Side-chain preferences of an antibody Fv directed at a bacterial Aha1-like protein

The target is a bacterial protein containing an Activator of Hsp90 ATPase homologue 1/2-like C-terminal domain. Its site combines a helical face of glycines and charged residues, a strand bearing a glutamate among hydrophobic side chains, and neighbouring loops.

The target sequence, possibly a single domain of the protein, is: MTELTVNIDKVINASIERVFDAWLNPKMLSRFMKGMPDMSETDVEIDAREGGNFTFIMLLGDEKIPHTGKYLEISRPDRLVFTWASRYSVVDNSTVTLNFTKIDDNKSKISLSHVKFIDEEARSGHEGGWRCVLDKLNEVMR

The starting antibody Fv is: VH: QITLKESGPTLVKPTQTLTLTCTVSGFSLTLNLVNWIRQPPGKALEWLGVILFAGSTIYNAAFMSRLTITKDNSKNQVVLTMNNMDPVDTATYYCARFKDSLYPAGFKYWGQGTLVTVSS VL: DIQMTQSPSSLSASVGDRVTITCKASQDISSWLAWYQQKPGKAPKLLIYDASRRDTGVPDRFSGSGYGTDFTFTISSLQPEDIATYFCQQAETFPYTFGQGTKLEIK

Computed backbone of the complex, before any changes:
């Protein structure tokens, strides 16, 4: 029986440092941290340090969809690990791991892994949401 | 098992108000979005609007002056009200849900649809 | 509103043929494109989402490709049960909009 996970690789047309730093930049996060294309800019609050907390409130129409977590590892520019929770998600300790790989001075790869989903509906929905987030990241990095 | 079913009148006179009810089962209206979509005979589908988790709505601007979508989470019901019906509004009306609760990966779950004829 | 233009409007082919249907969006929709099959008197059936991903249980002969504005739906080897109307739908922005459809018939 396979554990419920999301694994996504995405090439981003920007340097590894710019791509990594975007995940800890509130202005960048507000533009790309969206689970659907038609969402408004996300309300972002972060304490960008290991052990720091974040809140991302995604906005769809008039509705607020909060996501919370804690940074577990910040290893610039290679690796970022944080927890992820929402009412549409798994238990409070689901874990997202981002590994960043340099391709060249203007191109990088993100390998995203998200684990500890409670069921397949949560896993599938988060896979779609993370694909949207990564597509938006590539758009904003241009 | 996820199901949606439309019910309401099948014949409406011009200028009257249409009220259709979508009864859902197998999922929660507080965790899933329900859309109304119609199909005039022989024509493309038209998206009318969606009711969100907390009951706010997003409408197609072409219909929003005549359109109200509401829901009752405890009754598993989503209600479409469309004022001032005209013969051009003759269509099969569907309620539908995305494949996933939030991600718009296409409409996987549809009601069987109900044909509403608008004529005098 | 994003206009979805499908071609051809109708198509006649033999069992075993490769069938290709195209859909063009009036503006960039990235990969937010779905394909549906609809048989007379029935609700649409989702076949493809995210331009290229098959829904659960959809046969391998159905496929989709494209990004941006130009999208293609293919049936690799047409079967008798594939008689239907096929149409695309964009999910990039509200209001969601649909193509007019392609009516597929078997010779």
């Amino acid at each position: 029986m396979t554990e419920l996970t999301v694994n996504i690789d995405k090439v981003i047309n920007a340097s590894i440092e710019r791509v990594f730093d975007a995940w800890l930049n509130p202005k960048m996060l507000s533009r790309f941290m969206k689970g659907m294309p038609d969402m408004s800019e996300t309300d972002v609050e972060i304490d960008a340090r290991e052990g720091g907390n974040f809140t991302f409130i995604m906005l769809l129409g008039d509705e607020k969809i909060p996501h919370t977590g804690k940074y577990l590892e910040i290893s610039r520019p290679d690796r970022l690990v944080f927890t992820w929770a929402s009412r549409y998600s798994v238990v409070d300790n689901s874990t997202v791991t981002l590994n960043f790989t340099k391709i060249d001075d203007n191109k990088s790869k993100i390998s995203l892994s998200h684990v500890k989903f409670i069921d397949e509906e949560a896993r599938s929905g988060h896979e779609g949401g993370w694909r949207c987030v990564l597509d938006k990241l590539n758009e904003v990095m241009r | 098992q996820i199901t949606l079913k439309e019910s309401g009148p099948t014949l409406v006179k011009p200028t009257q108000t249409l009220t259709l009810t979508c009864t859902v089962s197998g999922f929660s209206l507080t965790l899933n979005l329900v859309n109304w979509i119609r199909q005039p005979p022989g024509k493309a589908l038209e998206w009318l609007g969606v009711i969100l988790f907390a009951g706010s709505t997003i409408y197609n601007a072409a219909f929003m002056s005549r359109l109200t979508i509401t829901k009752d989470n405890s009754k598993n019901q989503v209600v479409l009200t469309m004022n001032n019906m005209d013969p051009v509004d003759t269509a099969t009306y569907y309620c539908a849900r995305f494949k996933d609760s939030l991600y718009p990966a296409g409409f996987k779950y549809w009601g069987q649809g109900t044909l509403v004829t608008v004529s005098s | 509103d994003i206009q979805m233009t499908q071609s051809p409007s109708s198509l006649s082919a033999s069992v075993g043929d490769r069938v290709t249907i195209t859909c063009k969006a009036s503006q960039d929709i990235s990969s937010w494109l779905a394909w549906y099959q609809q048989k007379p008197g029935k609700a649409p059936k989702l076949l493809i989402y995210d331009a290229s991903r098959r829904d659960t249980g959809v046969p391998d002969r159905f496929s989709g490709s494209g990004y941006g504005t130009d999208f293609t739906f293919t049936i690799s080897s047409l079967q008798p049960e594939d008689i239907a109307t096929y149409f695309c739908q964009q999910a990039e922005t509200f209001p969601y909009t649909f193509g007019q459809g392609t009516k597929l018939e078997i010779k």

Binder residues are marked HC (heavy chain) or LC (light chain) and numbered sequentially along each chain; unmarked residues belong to the target. All structures and effects on binding described here are computed predictions, not laboratory measurements.

In the starting model, CDR-H2 hydrogen bonds to Glu63 and lies against Leu60, Ile65 and Tyr88. CDR-H3 reaches Met36 and the helix from Glu121 to Gly128, while the light chain meets Pro37, Asp38 and Cys132. Each variant is built on and compared with the running best, initially this design.

Following HC F53Y and LC W32L, predicted binding is essentially unaltered. HC Tyr53 preserves the backbone hydrogen bond to Glu63 and the packing on Ile65 and Tyr88. The smaller LC Leu32 keeps Pro37 but loses Cys132, while LC Phe94 gains Leu60. Neither substitution is retained.

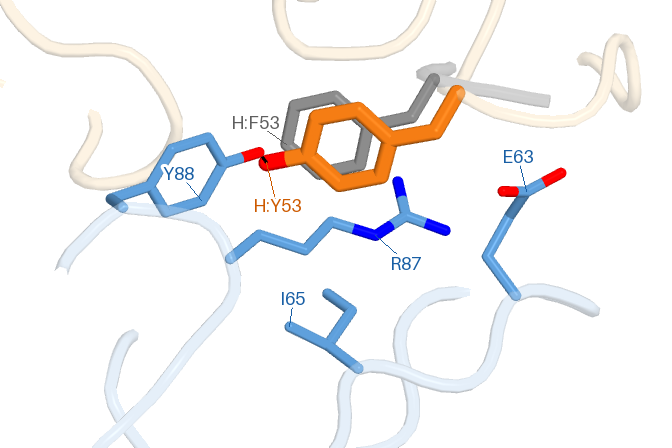
HC F53Y is shown beside Glu63, Ile65 and Tyr88, with the old side chain gray, the new one orange and target residues blue. Each close-up shows one of several predicted models, with close polar atoms joined by dashes; a bond that most other predictions lack is treated as absent in the text.

If LC T93K and LC Y96F are introduced, the predicted verdict is improvement. LC Lys93 gives up the threonine's hydrogen bond to Asp38, and LC Phe96 loses a marginal contact with Met36, while LC Phe94 settles against Met36 and Leu60. This hydrophobic packing may help, as may a positive charge near Asp38, but neither substitution can be credited alone. Both enter the running best.

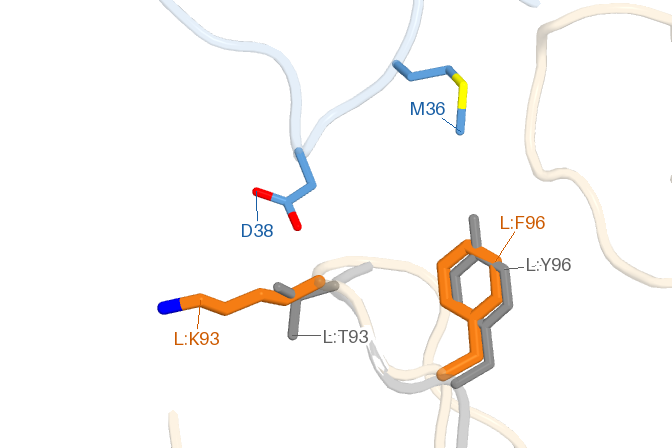
LC T93K and LC Y96F are shown with Met36 and Asp38.

The next variant pairs LC W32Y with the reversion LC F96Y, and the prediction is enhanced binding. LC Tyr32 packs against Pro37 and Cys132 as tryptophan does, and adds a hydrogen bond to Asp135. LC Tyr96 again grazes Met36; elsewhere, HC Leu102 gains packing on Met36 and HC Ala54 loses it on Glu63. A ring that also offers a hydroxyl to the carboxylate plausibly helps, although the reversion may contribute. Both are carried forward.

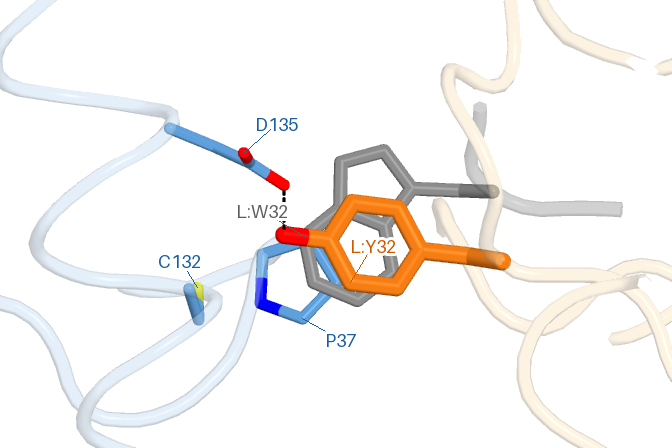
LC W32Y is shown with Pro37, Cys132 and Asp135.

Following LC S31Y, modelled binding is enhanced. Serine at this CDR-L1 position scarcely reaches Asp135, whereas tyrosine lies against Arg131 and Asp135 and hydrogen bonds to the backbone of Arg131 and Cys132. LC Ser30 and the framework residue LC Tyr67 also gain hydrogen bonds to Asp135. The longer side chain appears to close a gap to the helix and seat its neighbours there, and it joins the running best.

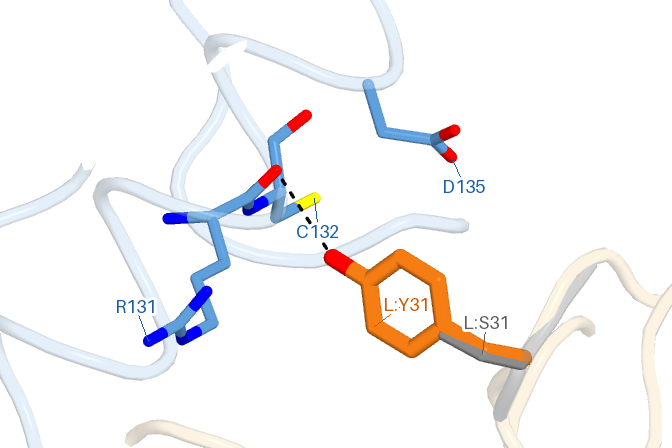
LC S31Y is shown with Arg131, Cys132 and Asp135.

If HC Y103K and LC S30N are introduced, the expected result is severe impairment. HC Tyr103 covers Gly125 and Gly128, but lysine reaches only Gly128. LC Asn30 loses the serine's bond to Asp135, LC Tyr31 trades its bonds to the helix backbone for one to Asp135, and LC Tyr32 leaves Cys132. Glycines expose a flat helical surface that probably suits a ring better than a flexible cation, though either substitution could cause the loss. Both are discarded.

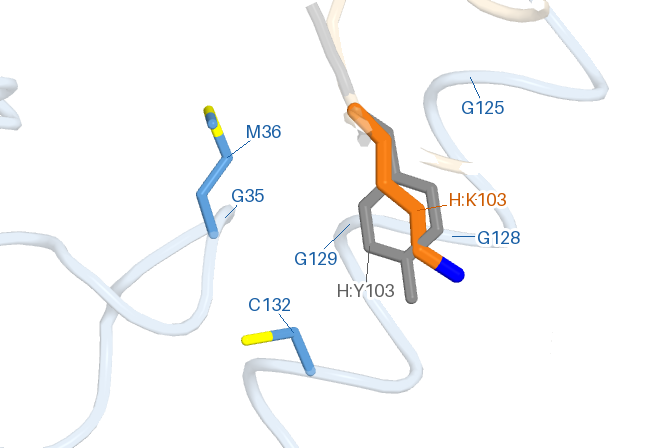
HC Y103K is shown with Met36, Gly125, Gly128 and Gly129.

For HC S101V, the prediction is no appreciable effect on binding. Packing against Glu121 replaces this CDR-H3 position's backbone hydrogen bond to it, and HC Lys99 gains a bond to Ser124. The exchanges seem to balance, and serine stays.

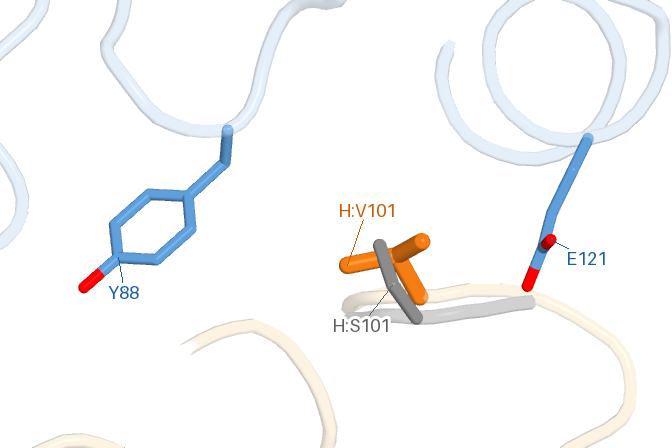
HC S101V is shown with Tyr88 and Glu121.

Following HC T30E and LC R53Y, computed binding is about the same. HC position 30 only brushes Tyr88 with either side chain. In CDR-L2, LC Tyr53 still rests on Arg131 but lacks both the arginine's salt bridge to Glu127 and its like charge beside Arg131. Losing an attraction and a repulsion together may have little net effect. The running best stands.

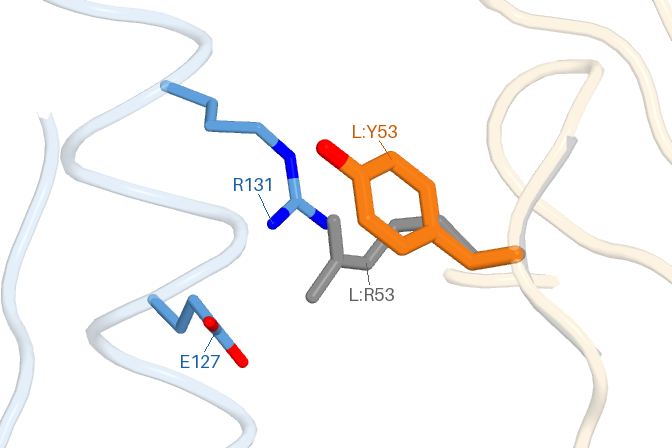
LC R53Y is shown with Glu127 and Arg131.

If HC A54K is introduced, the predicted verdict is no change. Lysine keeps the backbone hydrogen bond to Glu63 and adds packing against it, but forms no salt bridge. This position seems to act mainly through its backbone, and alanine remains.

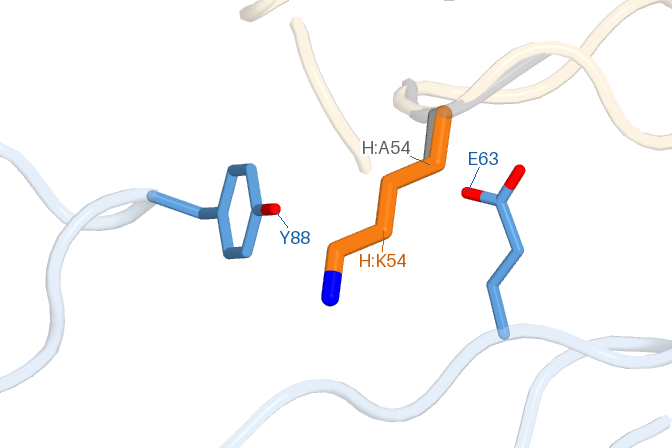
HC A54K is shown with Glu63 and Tyr88.

For HC S56R with HC P104M, the prediction is reduced binding. HC Arg56 exchanges the serine's hydrogen bonds to Glu63 for one to the Asp62 backbone, and HC Gly55 also loses its bond to Glu63. HC Met104 keeps the proline's contact with Met36 and adds Leu60, while LC Tyr32 parts from Cys132 and LC Tyr67 loses its bond to Asp135. Added bulk at either position may displace the surrounding loops. Neither substitution is kept.

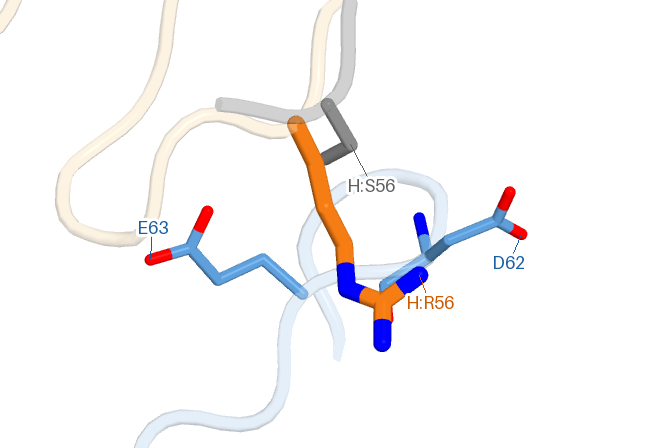
HC S56R is shown with Asp62 and Glu63.

Following LC R53L, predicted binding is effectively unaltered. Leucine forfeits the salt bridge to Glu127 and hardly meets Arg131, which now pairs with LC Asp50. One ion pair may compensate for the other, and the running best keeps arginine.

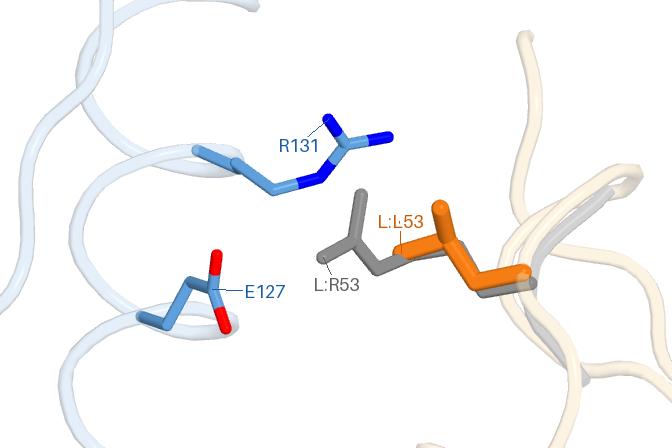
LC R53L is shown with Glu127 and Arg131.

If HC L52Y is introduced, the modelled outcome is a large impairment. Tyrosine contacts Leu60 and Glu63 just as leucine does, yet HC Phe53, Gly55 and Ser56 all lose their backbone hydrogen bonds to Glu63. The larger ring probably pushes CDR-H2 out of position around the glutamate. Leucine is retained.

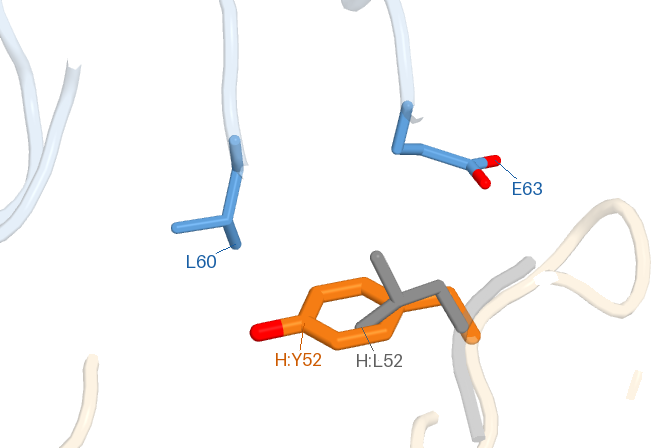
HC L52Y is shown with Leu60 and Glu63.

Another variant combines HC D100T and HC S101Y, with no real effect predicted on binding. HC Thr100 stays against Ser124 and Gly125 without the aspartate's hydrogen bond to Ser124. HC Tyr101 replaces a backbone bond to Glu121 with packing on Tyr88, Glu121 and Ala122, while HC Tyr103 slips off Gly125. The extra packing may only offset these losses, and the pair is not adopted.

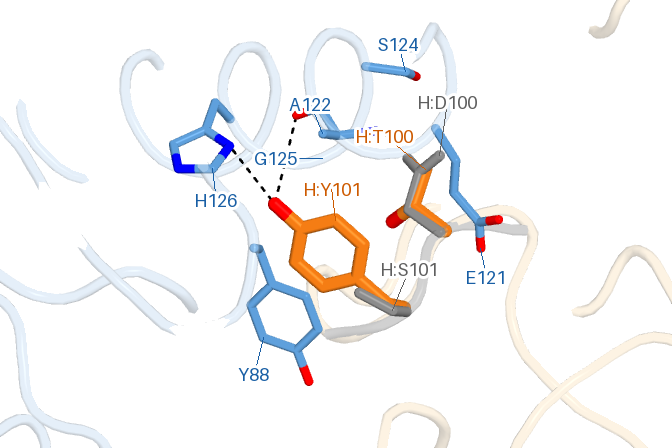
HC D100T and HC S101Y are shown with Tyr88, Glu121, Ala122, Ser124 and Gly125.

Following HC S101P and LC F94Y, expected binding is little changed. Proline likewise swaps the backbone bond to Glu121 for packing, here on Tyr88 and Glu121, suggesting that HC position 101 is permissive. LC Tyr94 maintains the phenylalanine's contacts with Asp38 and rests on Met36 instead of Leu60. Neither is carried forward.

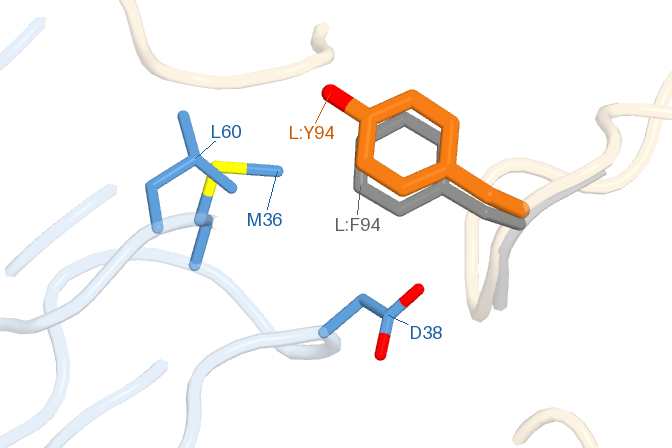
LC F94Y is shown with Met36, Asp38 and Leu60.

If LC Y31P and LC Y32F are introduced, the predicted verdict is severe impairment. LC Pro31 loses the tyrosine's hold on Arg131 and Cys132 and only skims Asp135. LC Phe32 keeps Pro37 but neither the Cys132 contact nor the bond to Asp135, and LC Ser30 and Tyr67 release Asp135 as well. Collapse of this polar network is the likely cause, although the share due to each substitution is unresolved. Both tyrosines stay.

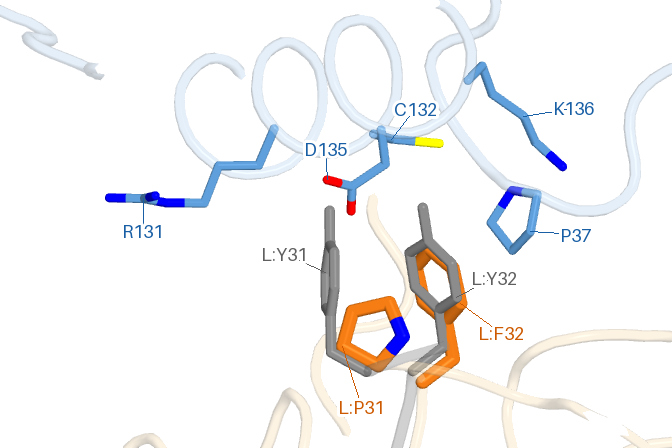
LC Y31P and LC Y32F are shown with Pro37, Arg131, Cys132 and Asp135.

For HC F53M with HC S56L, the prediction is much the same binding. Methionine preserves the phenylalanine's contacts and adds packing on Glu63. HC Leu56 lies against Asp62 and Glu63, but hydrogen bonds to Glu63 from HC positions 55 and 56 disappear. Those bonds thus seem dispensable or replaceable, and their loss alone may not explain the decline with HC S56R and P104M. The running best is unchanged.

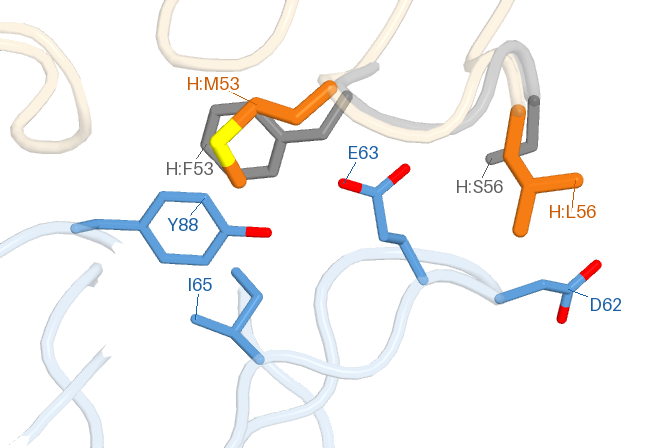
HC F53M and HC S56L are shown with Asp62, Glu63, Ile65 and Tyr88.

Following HC D100L and HC Y103R, computed binding is greatly reduced. HC Leu100 loses the bond to Ser124 and most contact with Ser124 and Gly125. HC Arg103 bonds to the Gly128 backbone but no longer covers Gly125. LC Ser30 and Tyr32 also lose their bonds to Asp135, and LC Tyr31 its bond to Arg131. As in the lysine variant, a cation replacing HC Tyr103 accompanies disruption of CDR-L1, which implicates this position without isolating it. The pair is discarded.

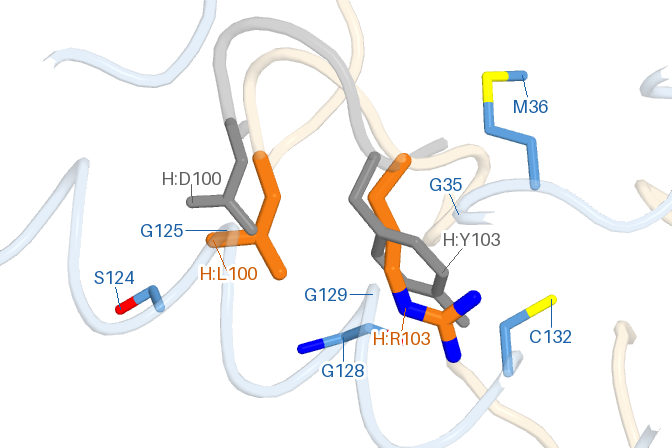
HC D100L and HC Y103R are shown with Ser124, Gly125, Gly128 and Gly129.

If HC F53I and HC K99R are introduced, the expected verdict is no change. Isoleucine keeps the backbone bond to Glu63 but loses Ile65 and Tyr88, while arginine hydrogen bonds to Ser124, which lysine scarcely reaches. Either the new bond compensates or the lost packing matters little. Neither substitution is retained.

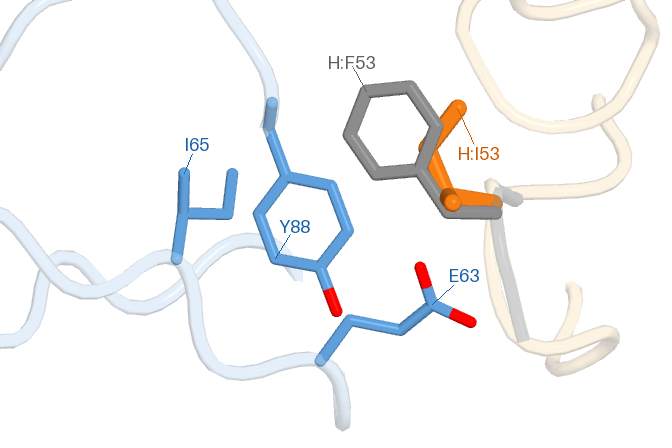
HC F53I is shown with Glu63, Ile65 and Tyr88.

The best design overall carries LC S31Y, LC W32Y and LC T93K. It is predicted to bind far better than the starting design, and its interface is modelled with confidence.

Its sequence is: VH: QITLKESGPTLVKPTQTLTLTCTVSGFSLTLNLVNWIRQPPGKALEWLGVILFAGSTIYNAAFMSRLTITKDNSKNQVVLTMNNMDPVDTATYYCARFKDSLYPAGFKYWGQGTLVTVSS VL: DIQMTQSPSSLSASVGDRVTITCKASQDISYYLAWYQQKPGKAPKLLIYDASRRDTGVPDRFSGSGYGTDFTFTISSLQPEDIATYFCQQAEKFPYTFGQGTKLEIK

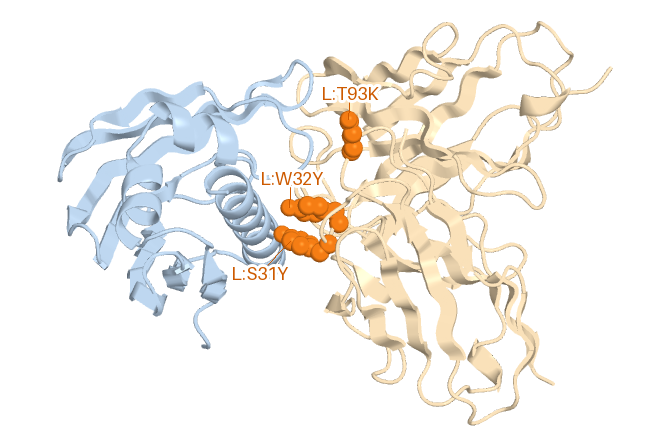
The final complex is shown with the target pale blue, the binder pale orange and side chains that differ from the start as orange spheres.

Taken together, the predictions favor tyrosines along the target helix. The clearest case is LC position 31, where a ring and hydroxyl reach Arg131, Cys132 and Asp135. Paired substitutions also support LC Tyr32, between Pro37 and Asp135, and HC Tyr103, over the helical glycines. On the strand, they favor leucine over a larger ring at HC position 52, apparently leaving the CDR-H2 backbone free to engage Glu63. The favored design also keeps HC Arg97 paired with Glu121, HC Pro104 on Met36 and LC Phe94 on Asp38 and Leu60, with LC Lys93 alongside, though their separate contributions are untested.

HC positions 53, 54 and 101 and LC position 53 accept the alternatives examined without predicted gain. The predictions argue against tyrosine at HC position 52 and, on the evidence of pairs, against a long cation at HC position 103, enlarging HC positions 56 and 104 together, and removing the CDR-L1 tyrosines around Asp135.